The target is a carrier domain-containing protein from Streptomyces.

Target sequence: MTENTAVDTAAGTAAPHSIEAIVATLEDAIAVDRPRRDLRLTDSISQDIRLDSLALLEVLTRVEEEFGIELIDTPETYTAGTVGDLAAVIQSKVAATGADTGQAV

Starting minibinder sequence: SNNPANLTGAERRLLQRQMARLRPSAKRIVMMVLRQGRDKHGRPLTERQIRRLYDEYARRVDALEGFANIDEAVAAVIQLVVELKADVRAQ

Every structure and outcome here is a computed prediction, and nothing has been measured.

## Variant 1

R21M/I78N scores far below the parent sequence, here the starting design, and is not kept. In the parent, Arg21 on binder helix 1 lies against target Leu54 and forms a salt bridge with Glu58, while Ile78 on binder helix 3 meets target Ile72 and Tyr78. The variant cannot be placed reliably, perhaps because it gives up both a charge pair and a hydrophobic contact.

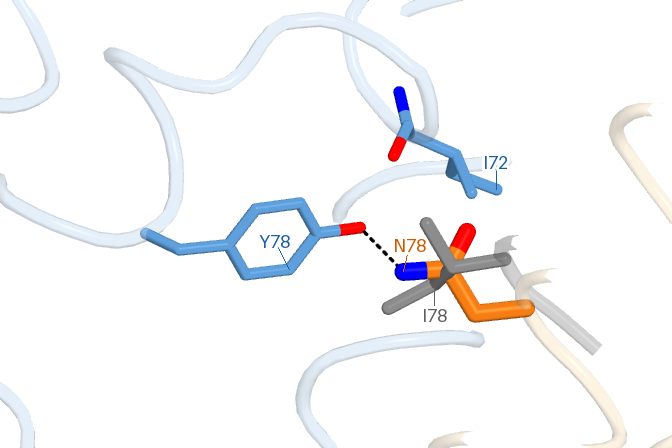
I78N beside target Ile72 and Tyr78, with the old side chain gray, the new one orange and target residues blue. The close-ups each come from a single predicted structure, whose polar contacts are dashed; the text counts only contacts that most of the models share.

## Variant 2

R21A/K85Q also scores far below the parent. Ala21 keeps neither of the arginine's contacts. On helix 3, Lys85 had paired with target Glu70 and Asp73, whereas neutral Gln85 hydrogen-bonds to target Glu64 in a shifted pose. Removing two positive charges probably suits this acidic surface poorly.

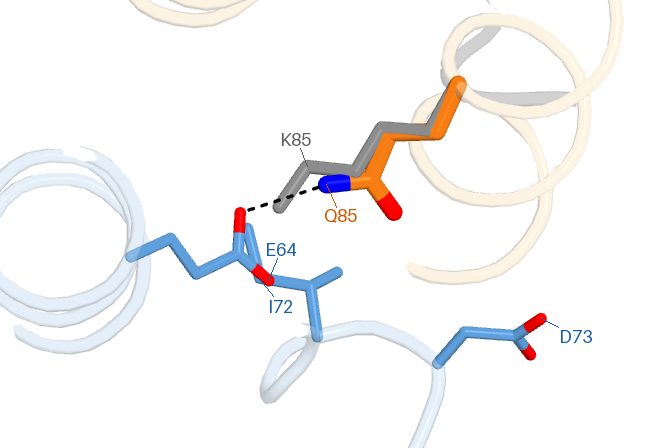
K85Q with target Glu64, Ile72 and Asp73, the old binder overlaid on the new pose.

## Variant 3

R21K scores below the parent. Lys21 only grazes target Asp52 and Leu54, and its position loses the salt bridge to target Glu58. Since the charge is conserved, arginine's reach and broad guanidinium group seem to matter.

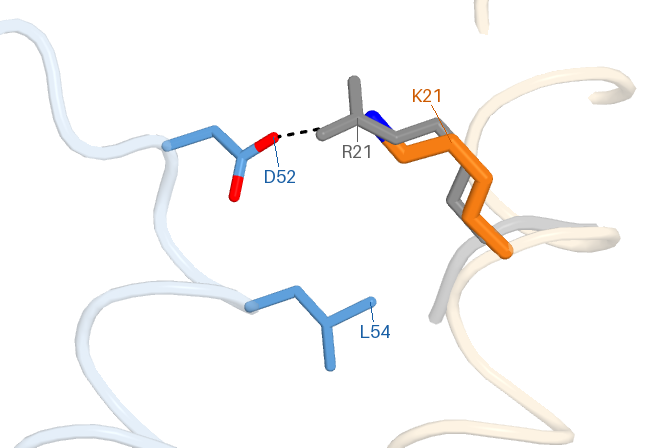
R21K with target Asp52 and Leu54, the old binder overlaid on the new pose.

## Variant 4

L80F/D87E scores above the parent and becomes the new parent sequence. Both positions lie on helix 3, and neither touches the target consistently before or after. The contacts do not explain the gain.

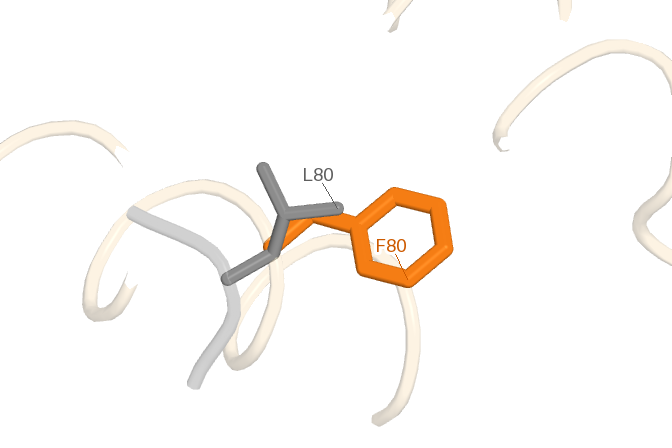
L80F, with no target residue close enough to draw.

## Variant 5

With I78K, the design scores below its new parent. Ile78 had rested on target Tyr78; lysine also reaches target Leu57 and Ile72, but the binder shifts and its Arg21 loses the bridge to target Glu58. A charge is probably unwelcome among these hydrophobic side chains.

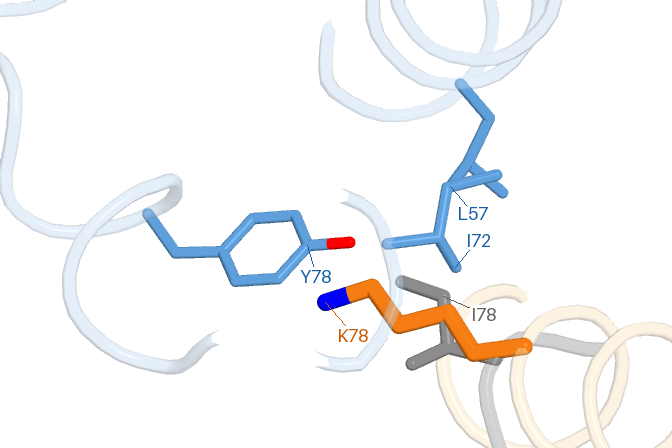
I78K among target Leu57, Ile72 and Tyr78.

## Variant 6

R21Q/D71T lands far below the parent. There, Arg21 bridges to target Asp33 and Glu58 and touches Leu54, while Asp71 on binder helix 3 hydrogen-bonds to target Ser53. Neither neutral replacement holds a lasting contact, so either loss could contribute.

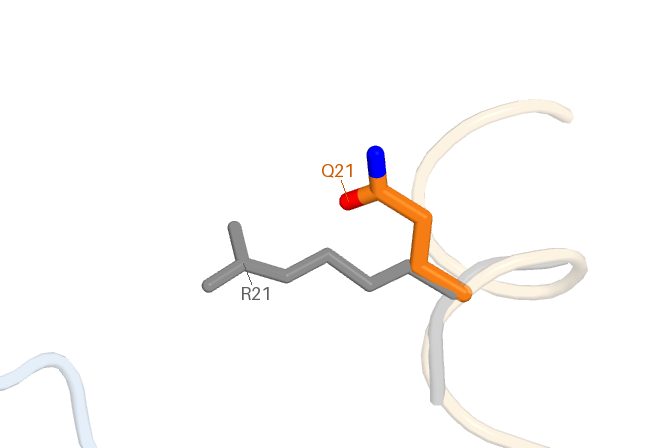
R21Q, the old binder overlaid on the new pose, with no target residue near enough to draw.

## Variant 7

The single change S25G scores far below the parent. Glycine removes the hydrogen bond from this helix 1 position to target Glu58, and binder Met32 leaves target Glu64. The missing bond is a likely cause, and glycine may also loosen the helix.

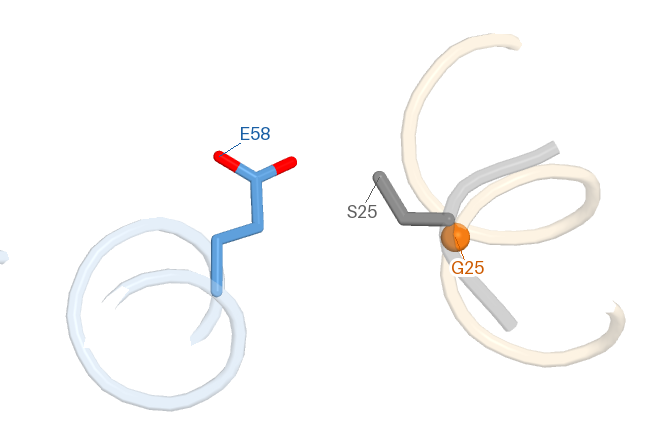
S25G beside target Glu58.

## Variant 8

R21E/K85G falls far below the parent. No dependable pose emerges. Glu21 would put a negative charge near target Asp33 and Glu58, and Gly85 cannot supply the salt bridges this parent's lysine makes to target Glu64 and Asp73. Poor charge matching is a plausible explanation.

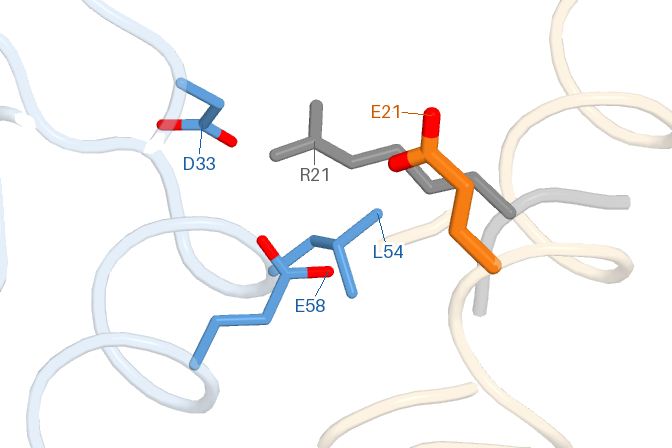
R21E with target Asp33, Leu54 and Glu58.

## Variant 9

S25A/I78T scores far below the parent. Lacking serine's hydroxyl, Ala25 merely brushes target Glu58, while the smaller, more polar Thr78 touches target Ile72 instead of Tyr78. Both may cost something, but their effects are not separated.

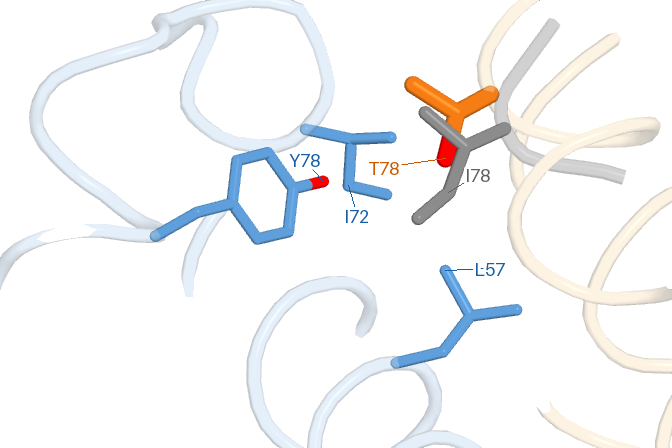
I78T with target Leu57, Ile72 and Tyr78.

## Variant 10

L22R puts the design far below the parent. Leu22 on helix 1 had sat against target Leu54, and with arginine the binder's placement becomes uncertain. A long, charged side chain probably fits this nonpolar contact badly, despite the acidic residues nearby.

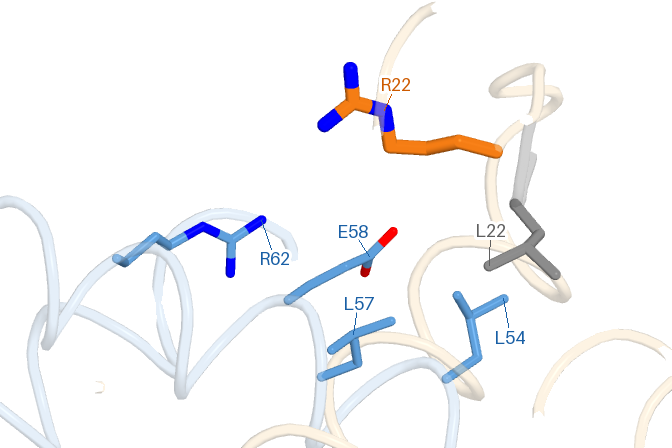
L22R overlaid on the parent's pose, with target Leu54, Leu57, Glu58 and Arg62.

## Variant 11

V74L/V81I scores far below the parent. On helix 3, Val74 had touched target Ser53, Leu54 and Leu57; leucine loses the last of these, while Ile81 keeps valine's contact with target Ile72. The pose moves, and binder Arg21 lets go of target Leu54 and Glu58. Added bulk may displace the binder.

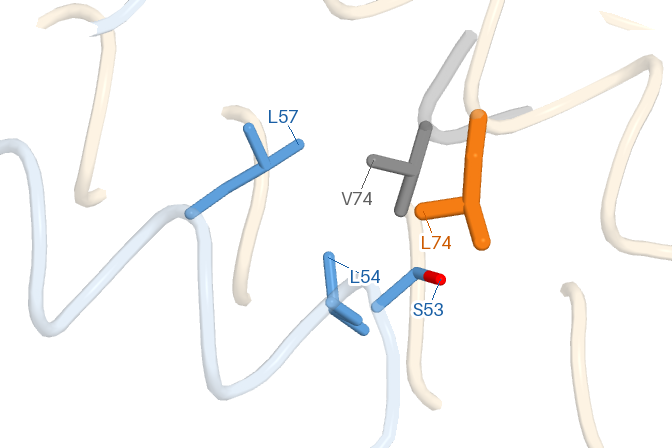
V74L against target Ser53, Leu54 and Leu57.

## Variant 12

I29L/V74I likewise comes in far below the parent. Leu29 on helix 1 retains the contacts with target Leu57 and Thr61, but Ile74 keeps only target Ser53. The binder shifts, again separating its Arg21 from target Leu54 and Glu58. Shape appears to matter even when hydrophobicity is preserved.

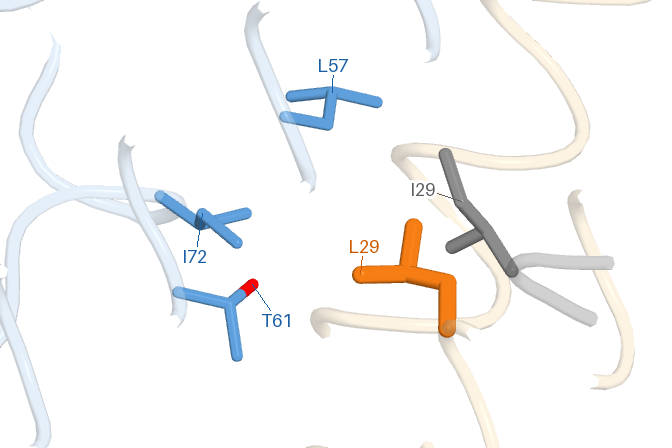
I29L with target Leu57, Thr61 and Ile72.

## Variant 13

V77L/I78A scores far below the parent. Position 77 on helix 3 touches target Leu57 before and after, while Ala78 trades target Tyr78 for Leu57. In the altered pose, binder Arg21 loses target Leu54 and Glu58. Alanine may be too small here, though the larger Leu77 could share the blame.

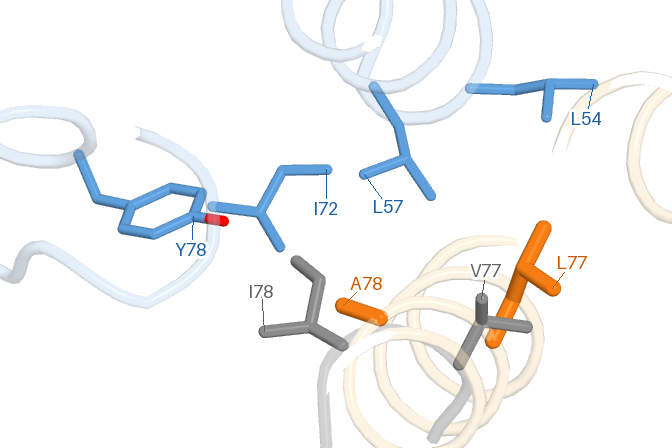
V77L/I78A with target Leu54, Leu57, Ile72 and Tyr78.

## Variant 14

M32K scores above the parent and is carried forward. Met32 on helix 1 had lain against target Thr61, Glu64 and Glu65. Lysine stays against target Glu65 and adds a salt bridge to Glu64, although binder Lys85 no longer rests on target Glu70. A positive tip probably suits these glutamates better than methionine does.

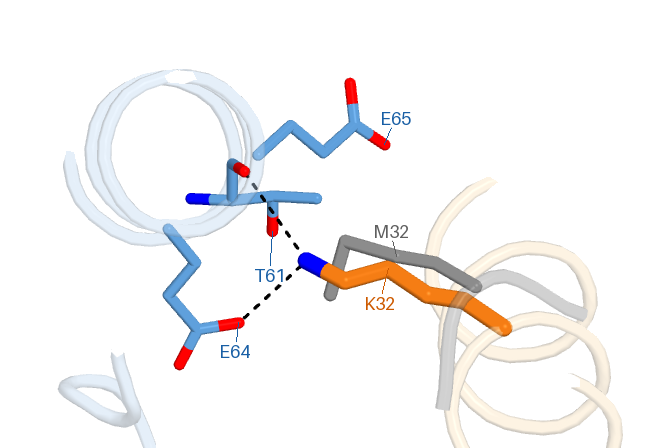
M32K beside target Thr61, Glu64 and Glu65.

## Variant 15

S25N/Y57W scores above the parent, and both changes join the parent sequence. Where Ser25 hydrogen-bonded to target Glu58, Asn25 lies against target Glu58 and Thr61 and hydrogen-bonds to the threonine. Binder Lys32 and Val81 gain packing against target Glu64 and Asp73, respectively. Binder position 57, on helix 2, has no persistent target contact either way. Asparagine offers the more visible explanation, but its effect is not isolated.

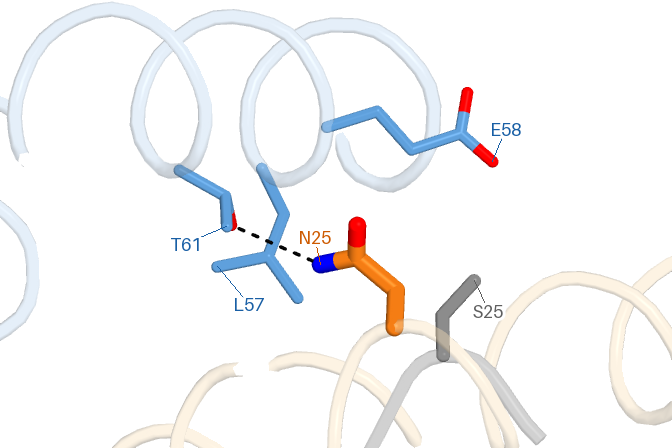
S25N with target Leu57, Glu58 and Thr61.

## Variant 16

V81P/K85Y drops far below the updated parent. Val81 had touched target Asp73, and Lys85 had bridged to target Glu70 and Asp73; the variant has no trustworthy pose. Proline may distort helix 3, and tyrosine cannot replace the charge.

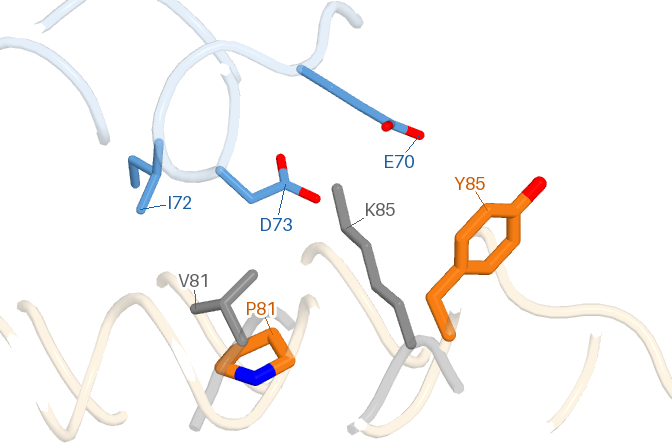
V81P/K85Y overlaid on the parent's pose, with target Glu70, Ile72 and Asp73.

## Variant 17

K32Y/K85L scores far below the parent. The two lysines had supplied salt bridges to target Glu64, Glu70 and Asp73, and Lys32 also hydrogen-bonded to the backbone of target Ile69. The binder no longer docks convincingly, plausibly because both charges are gone.

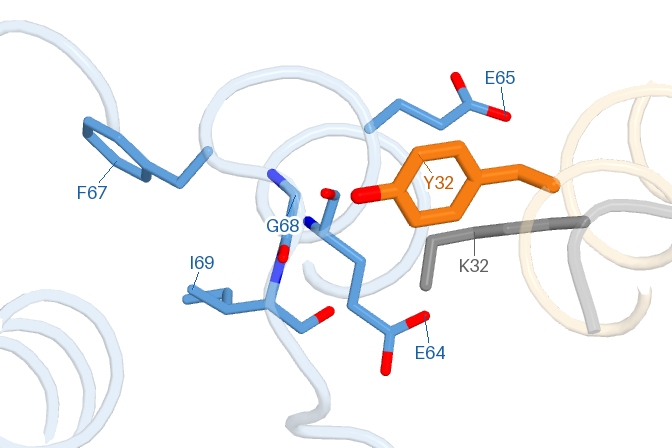
K32Y overlaid on the parent's pose, with target Glu64, Glu65, Phe67, Gly68 and Ile69.

## Variant 18

With V74L/K85R, the design scores far below the parent. Leu74 keeps target Ser53, Leu54 and Leu57, and Arg85 keeps the lysine's salt bridges while adding one to target Glu64. Binder Ile70 loses target Leu54, but the contacts hardly explain so large a drop. Crowding at position 74 would be consistent with variants 11 and 12.

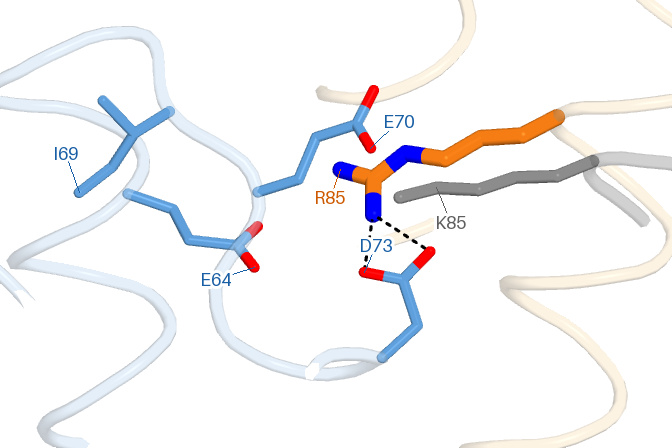
K85R with target Glu64, Ile69, Glu70 and Asp73.

## Variant 19

N25L/I29W scores below the parent. Leu25 touches target Leu57 and Glu58 but cannot make asparagine's hydrogen bond. Ile29 had met target Leu57 and Ile72; tryptophan contacts target Thr61, Glu64 and Ile72 and hydrogen-bonds to the threonine. Binder Lys32 loses its packing against target Glu64 and Glu65, suggesting that the large ring crowds its neighbor.

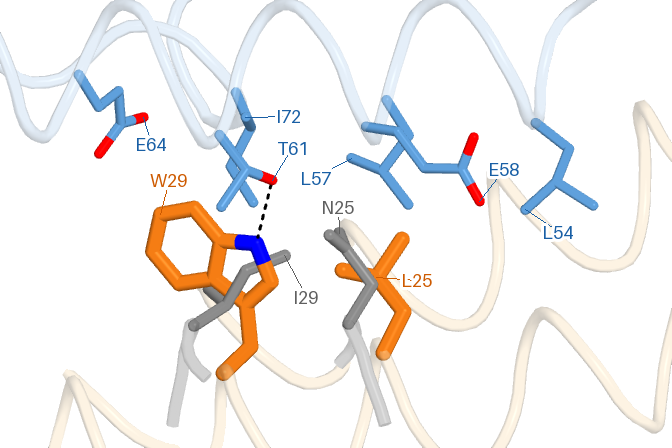
N25L/I29W with target Leu54, Leu57, Glu58, Thr61, Glu64 and Ile72.

## Final design

The best design is variant 15, which carries S25N/M32K/Y57W/L80F/D87E. It scores far above the start, and its interface is predicted with confidence.

Final sequence: SNNPANLTGAERRLLQRQMARLRPNAKRIVMKVLRQGRDKHGRPLTERQIRRLYDEWARRVDALEGFANIDEAVAAVIQFVVELKAEVRAQ

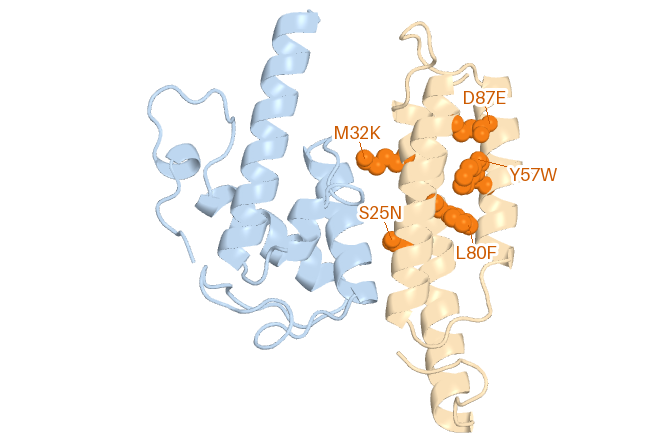
The final complex, with the target pale blue, the binder pale orange and side chains that differ from the start as orange spheres.

## What the predictions favor

The predictions favor a closely fitted hydrophobic center on binder helices 1 and 3. Binder Leu22, Ile70 and Val74 cover target Leu54, binder Ile29 meets target Leu57 and Ile72, and binder Ile78 rests on target Tyr78.

Around this center, they favor positive side chains facing the target's acids: Arg21 with target Glu58, Arg28 with target Glu65, Lys32 with target Glu64, and Lys85 with target Glu70 and Asp73. Binder position 25 fares best with a small hydrogen-bonding side chain, serine or asparagine, and binder Asp71 adds a hydrogen bond to target Ser53.

They argue against replacing binder Arg21, even with lysine, putting positive charge at 22 or 78, or using glycine at 25. Enlarging Val74, shrinking Ile78, replacing Lys85 and introducing proline at 81 also look unfavorable, although each appears only alongside another change.